Student: Which surface does this nanobody cover on its target, a ketosteroid isomerase from Actinomycetes?

The target is: MTTPLQTLSSYNDALAAGDMDAFVALLAPEIVWHQPGSHPLSGDHTGPGAVLDLLGGFMTASAGTFQVRPTDAPRVNGDLVALPVEFSGAREGRADLAMAGTDLFRISGGLIREVWLFSADQDVENAFWA

The starting binder is: QVQLVESGGGLVQAGGSLRLSCAVSGRTISKYTMGWFRQAPGKEREFVAGILWSGDSTYVADSAKGRFTISRDNAKNSVYLQMDSLKPEDTALYYCAAVRGFFGRNLQAVSAFDYWGQGTQVTVSS

Folding the sequences together gives this model.
């Protein structure tokens, strides 16, 4: 049986490798991805296709510079896993983004079923993606 | 296993145009983010343009905005760089690069790309 931590480890490996096939394989068909804030990409993104569109949107807006990386060990409560992260990117005419956050995953049956992202400074993030 | 071959370089007068091609073999480009980089003598390799594997999303370095356009033809398994309004400062060896996917790496960085061509020389005379 694949544990939530093993699933998250595979997720982090896929991100580090830039392996989109491996990344998508970890997403439940019914996944909901909750993007915080009030910027054009904020809101709920349902299904693996919508999640890819969201990430593609960040990559397009940042001219390919958007990144997310873990900054500390994950914390587990049953099916929920909280992962400290830093996300970063650059956009022409704006200060570079480098911001702490927390990604909260609901993981069961070896699949990520729901994600909530939390940003250290939502006003700054909103302005960066506006 | 993925091989990239650039072509289309040459000598051109300032203000002129060139179209670079990157033929890809070994794998289909539909799963790869493709990029063009350049290296002028005595300088580090720098990003020029990129195209995400997920369709029409492209981006171009500030120095090339409005002058260069990246495109792909999945049927020919090729990527192109249309260069217009060329300047002597554009003189460089131009490299095609590929990496699988489009997320998780800084795609303007040389270190993000796993596969590289040998380059094609572009020389812009004043």
């Amino acid at each position: 049986m694949t544990t939530p931590l093993q699933t998250l480890s595979s997720y982090n490996d896929a991100l580090a490798a830039g392996d989109m096939d491996a990344f998508v394989a970890l997403l439940a068909p019914e996944i909901v991805w909750h993007q915080p804030g009030s910027h054009p990409l904020s809101g709920d993104h349902t299904g693996p296709g919508a999640v890819l569109d969201l990430l593609g949107g960040f990559m397009t807006a940042s001219a390919g510079t958007f990144q997310v990386r873990p900054t500390d060990a994950p914390r587990v409560n049953g099916d929920l896993v909280a992962l400290p992260v830093e996300f970063s990117g650059a956009r022409e005419g704006r200060a570079d983004l480098a911001m702490a956050g927390t990604d909260l995953f609901r993981i069961s049956g070896g699949l990520i079923r729901e994600v909530w992202l939390f940003s250290a400074d939502q006003d700054v993030e909103n302005a960066f993606w506006a | 296993q993925v091989q990239l071959v650039e072509s289309g370089g040459g000598l051109v007068q300032a203000g002129g145009s060139l179209r670079l091609s990157c033929a890809v073999s070994g794998r289909t480009i539909s799963k790869y983010t493709m990029g063009w980089f350049r290296q002028a003598p005595g300088k580090e390799r720098e990003f020029v343009a990129g195209i995400l594997w997920s369709g029409d999303s492209t981006y171009v370095a500030d120095s090339a905005k409005g002058r260069f356009t990246i495109s792909r033809d999945n049927a020919k398994n090729s990527v192109y760089l249309q260069m217009d309004s060329l300047k002597p400062e554009d003189t460089a060896l131009y490299y095609c690069a590929a990496v699988r996917g489009f997320f998780g790496r800084n795609l303007q960085a040389v270190s993000a790309f796993d596969y590289w061509g040998q380059g094609t020389q572009v020389t812009v005379s004043s």

Tutor: It covers a hydrophobic helical patch around the target's L15, M20, L55 and M59, plus the neighbouring A63 to F66 loop. Numbering is sequential along each chain, not by an antibody scheme. Every structure and binding outcome here comes from computation rather than experiment. Each variant is built on, and compared with, the best design so far, called the reference.

Student: Which direction does binding move with G104I?

Tutor: Downward, in the prediction. The binder's G104, in CDR3, only grazes target L15, A16 and Q67. With isoleucine, no reliable pose emerges, so the contacts cannot explain the loss.

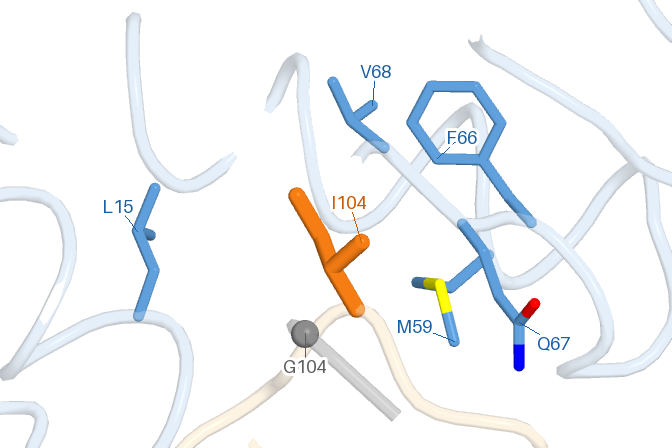
G104I near target L15, Q67 and V68, with the old residue gray, the new one orange and the target's residues blue. Here and below, any dashes link polar atoms that lie close in one sampled model; the description keeps to bonds found in a majority of the models.

Student: Is L107N expected to enhance or reduce affinity?

Tutor: It is expected to reduce it sharply. L107 in CDR3 rests against target M59 and G64 and makes a backbone-to-backbone hydrogen bond with G64. The variant cannot be placed confidently, perhaps because a polar amide is a poor partner for methionine.

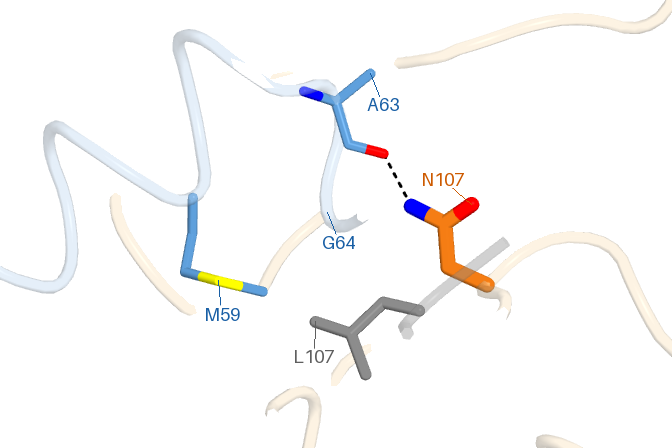
L107N beside target M59, A63 and G64.

Student: Does R105P weaken or strengthen the association?

Tutor: It is predicted to weaken it greatly. R105 in CDR3 hydrogen-bonds to the backbone of target A17, while the proline variant has no dependable pose. Proline lacks a hydrogen-bond donor and may also distort the loop.

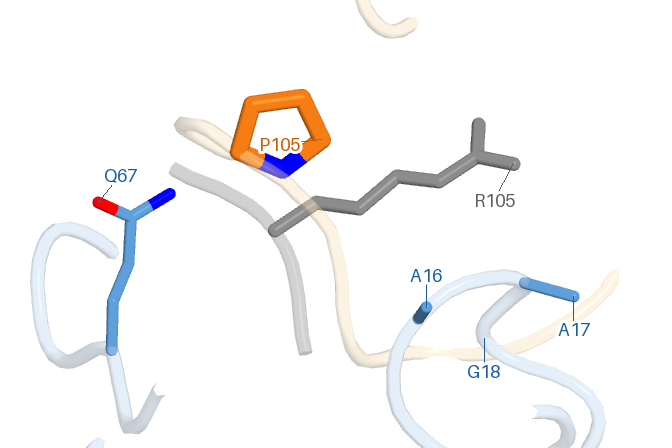
R105P near target A16, A17 and G18.

Student: Is G104A an upgrade over the reference?

Tutor: No, it's a large predicted downgrade. Just one added methyl group, where glycine brushes target L15, A16 and Q67, leaves the pose uncertain. Alanine fares worse than the bigger isoleucine, so size alone is no explanation.

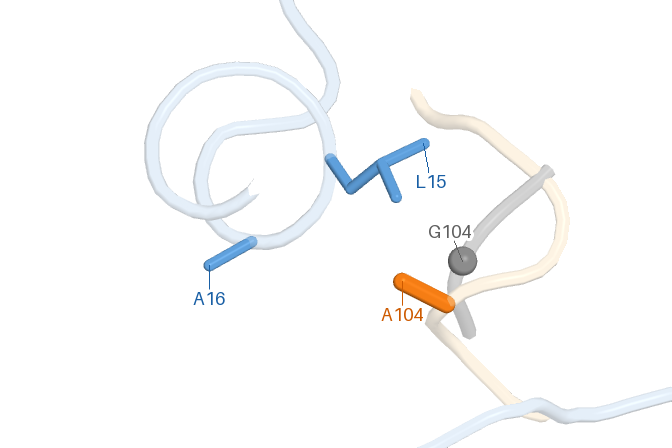
G104A beside target L15 and A16.

Student: Which way does binding go with N106L?

Tutor: Steeply downward, as computed. N106 in CDR3 lies against target T65, and leucine yields no trustworthy arrangement. A polar residue may suit that threonine or the loop's shape better.

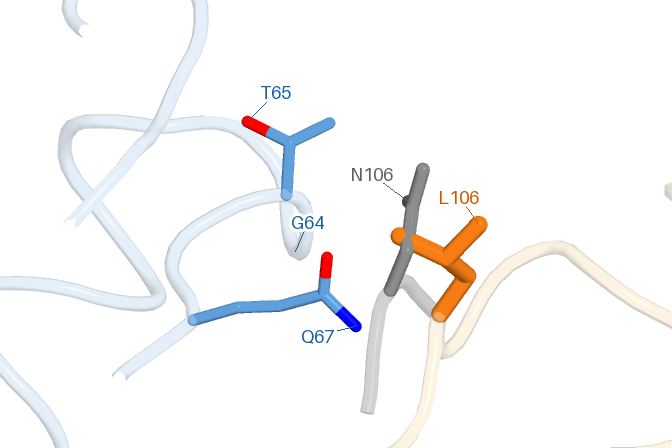
N106L near target G64, T65 and Q67.

Student: Should Q108G raise or lower affinity?

Tutor: It is expected to lower it a great deal. Q108 in CDR3 hydrogen-bonds to the backbone of target A63 and touches A63 and T65. Glycine gives no settled pose, plausibly because it removes that side chain and loosens the loop.

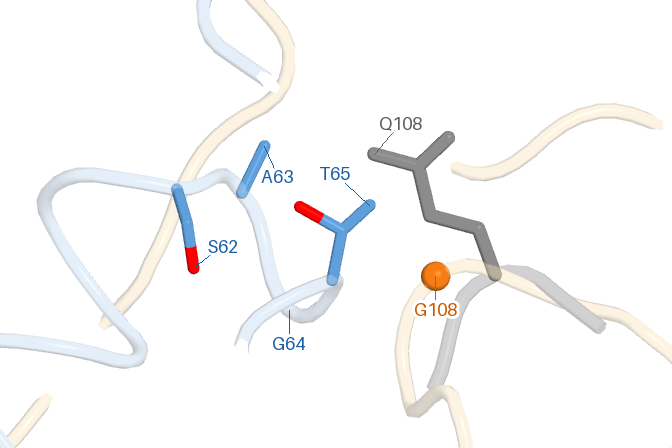
Q108G beside target A63, G64 and T65.

Student: Does G104S strengthen or weaken the association?

Tutor: It weakens the modelled association. Glycine's faint contacts with target L15, A16 and Q67 give way to an uncertain pose, so nothing shows whether serine's hydroxyl finds a partner.

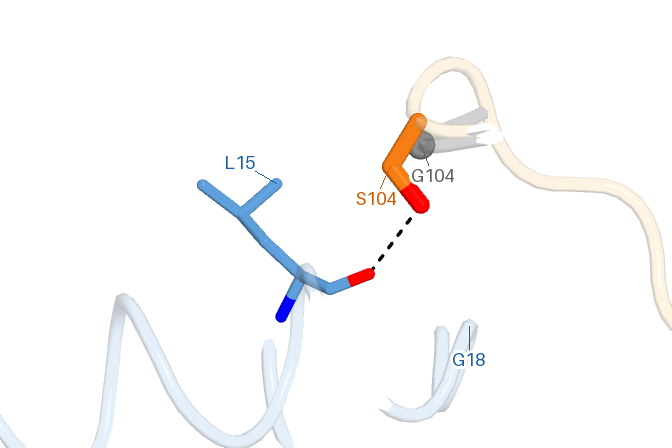
G104S near target L15 and G18.

Student: Is Y59F an upgrade for binding?

Tutor: Yes, it's a predicted upgrade, and it becomes the reference. Both rings at this CDR2 position lie against target A63 and G64, so the contacts don't explain the gain. Possibly tyrosine's hydroxyl is costly to bury without a partner.

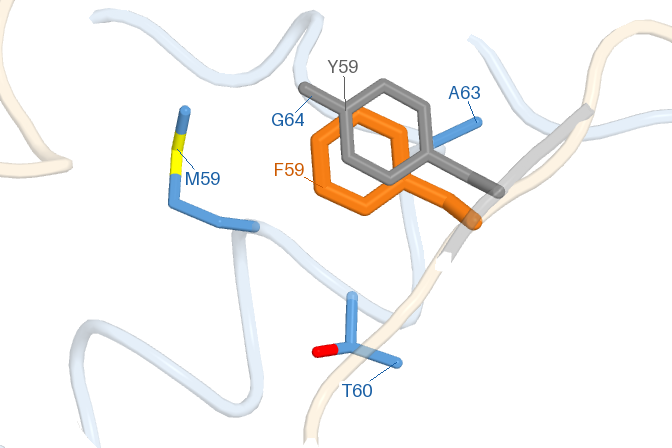
Y59F beside target A63 and G64.

Student: Which direction does F103I take binding?

Tutor: Far downward, by prediction. F103 in CDR3 spans target L15, M20, L55, M59 and F66. Isoleucine keeps only the first three, and the binder's F102 loses contact with target L52. A shorter side chain that branches next to the backbone seems to fit this patch poorly.

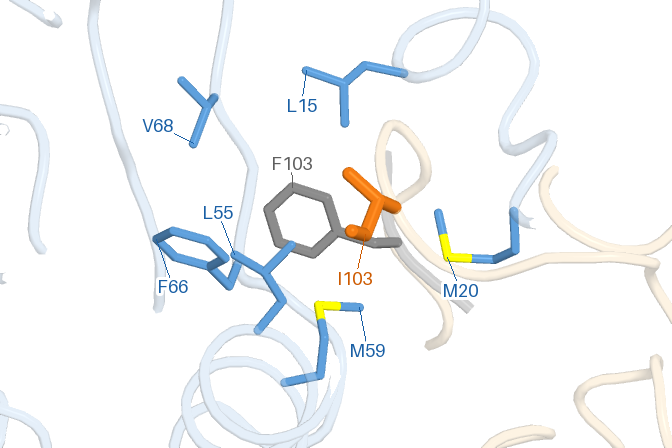
F103I among target L15, M20, L55, M59 and F66.

Student: Is G104N expected to be affinity-enhancing or affinity-reducing?

Tutor: Expected to be enhancing, and it joins Y59F in the reference. Where glycine skims target L15 and Q67, asparagine settles against L15 and hydrogen-bonds to the backbones of target L15 and V68, although the binder's N106 loses contact with target T65. The amide probably offers a reach and bonding geometry that isoleucine, alanine and serine lack, though those variants also lack Y59F.

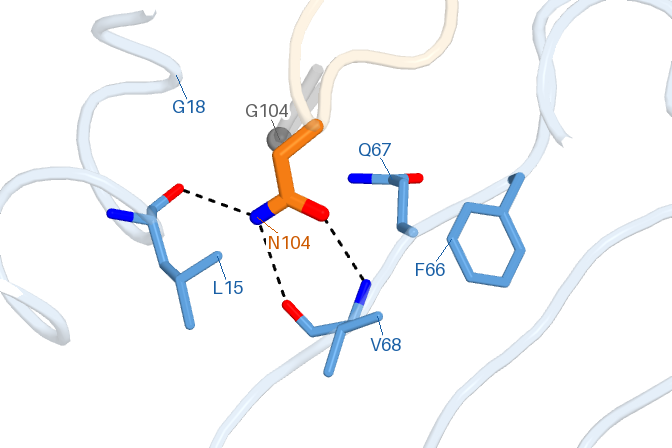
G104N beside target L15, Q67 and V68.

Student: Does F103M weaken or strengthen the binder's hold?

Tutor: It weakens the predicted hold. In the current reference, F103 sits against target L15, M20 and L55, whereas methionine merely grazes L55. It is hydrophobic too, but its slim, flexible chain may fill the space less well.

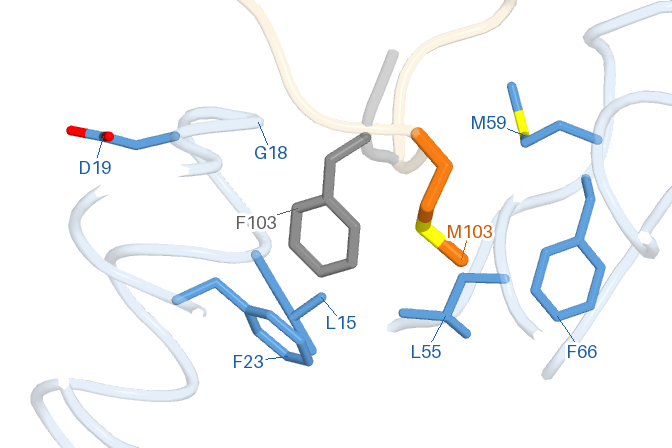
F103M near target L15, F23 and L55.

Student: Does R100P improve on the reference?

Tutor: No, it's a computed downgrade. R100 in CDR3 forms a salt bridge with target D21, while proline scarcely reaches target G18. The binder's F102 also loses target G56, and its F103 loses M20 and L55, which suggests that the loop shifts.

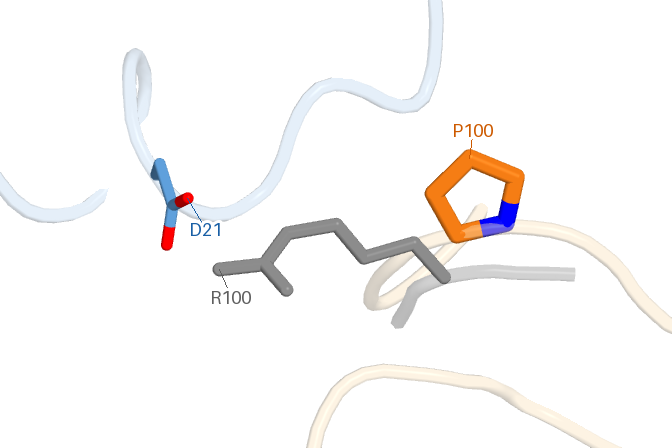
R100P near target D21.

Student: Where does binding move with Q108R?

Tutor: Downward, as modelled. Arginine keeps the contact with target T65 and leans on A63, but glutamine's hydrogen bond to the A63 backbone disappears. Together with Q108G, this suggests that the bond matters.

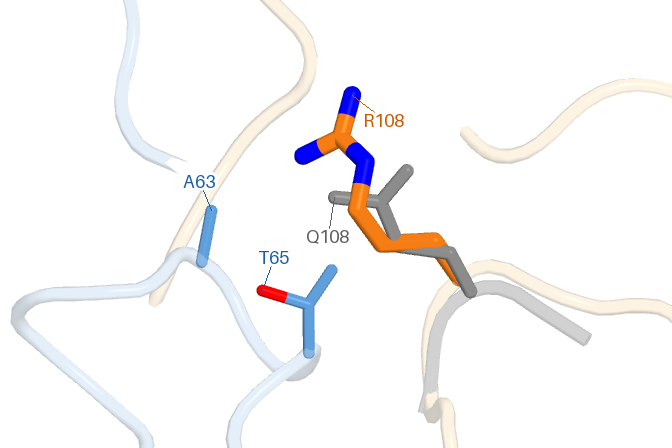
Q108R beside target A63 and T65.

Student: Would R105Y enhance or reduce affinity?

Tutor: It is expected to reduce it. Tyrosine preserves the hydrogen bond to target A17's backbone and adds packing against A17 and G18, and the binder's W53 gains target L52. However, the binder's F102 loses target G56 and its F103 loses M20, and those central losses may outweigh the gains.

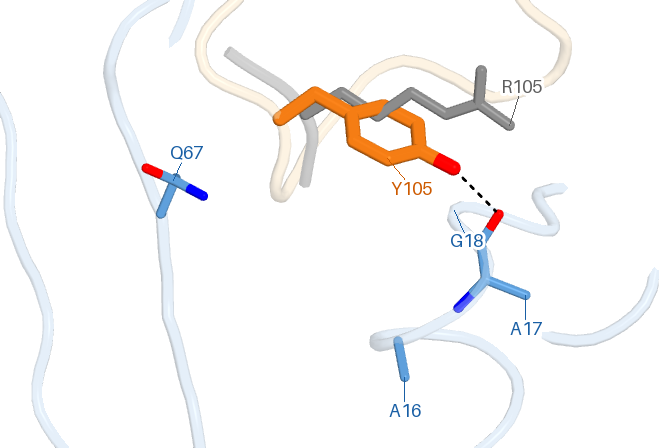
R105Y beside target A17 and G18.

Student: Does the binder mutation L52W tighten or loosen the association?

Tutor: It loosens it, in the prediction. This CDR2 leucine touches target G56. Tryptophan adds target L55 and M59, and the binder's W53 gains the target's L52. But the binder's F102 loses target M20, L55 and G56, so the big ring appears to compete with F102 for the same surface.

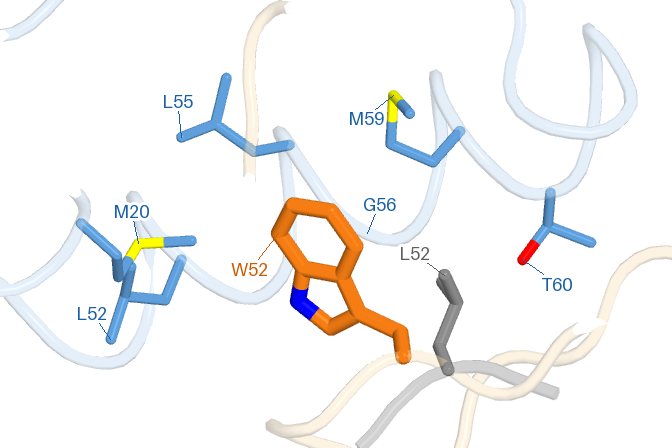
Binder L52W near target L55, G56 and M59.

Student: Is R105D an upgrade?

Tutor: No, it's a large predicted downgrade. The hydrogen bond to target A17 goes, and aspartate only brushes target M59, G64, F66 and Q67. The binder's F102 gains target F23 but loses G56 and M59, and its F103 loses M20. The short acidic side chain probably cannot replace arginine as a donor, letting the loop rearrange.

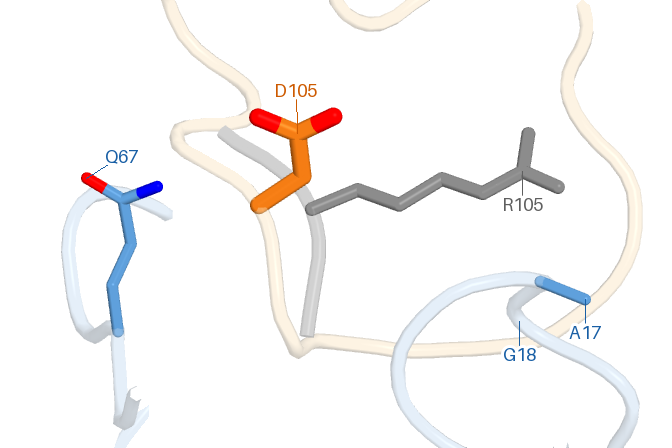
R105D near target A17, G18 and Q67.

Student: Which direction does binding move with F103L?

Tutor: Upward, by prediction, and the mutation is kept. Leucine holds on to target L15 and M20, gives up L55, and gains G18 and F23. It branches farther from the backbone than isoleucine and is more compact than methionine, so shape seems to count for more than aromaticity.

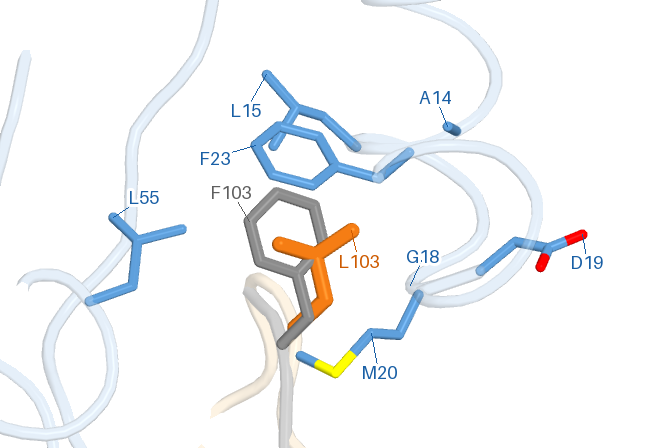
F103L among target L15, G18, M20 and F23.

Student: Which design is best overall?

Tutor: Y59F/F103L/G104N, which has a confidently modelled interface and is predicted to bind far better than the start.

Its sequence is: QVQLVESGGGLVQAGGSLRLSCAVSGRTISKYTMGWFRQAPGKEREFVAGILWSGDSTFVADSAKGRFTISRDNAKNSVYLQMDSLKPEDTALYYCAAVRGFLNRNLQAVSAFDYWGQGTQVTVSS

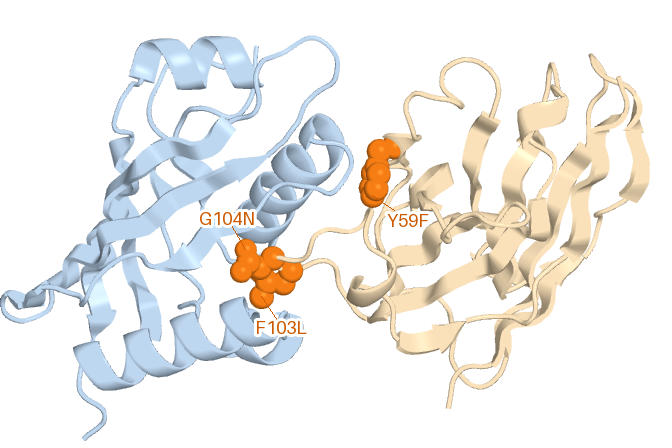
The final complex, with the target pale blue, the binder pale orange and the Y59F/F103L/G104N side chains as orange spheres.

Student: What does this target want from a binder?

Tutor: The predictions favor well-fitted hydrophobic side chains at the centre. The binder's F102 covers target M20, L55, G56 and M59, its L103 sits by L15, M20 and F23, and its L107 lies on M59 and G64. From CDR2, L52 and W53 extend that cover, and F59 meets target A63 and G64.

Around the centre, they favor side chains that hydrogen-bond to the target's backbone: binder N104 to L15 and V68, R105 to A17, and Q108 to A63. The binder's R100 and K65 pair with the target's acidic D21 and E92, though no variant probes K65, W53 or F102.

They disfavor proline at binder positions 100 and 105, isoleucine or methionine at 103, isoleucine, alanine or serine at 104, aspartate at 105, leucine at 106, asparagine at 107, and losing the hydrogen bond at 108. They also argue against large rings at 52 or 105, whose new contacts come with losses in the central CDR3 packing.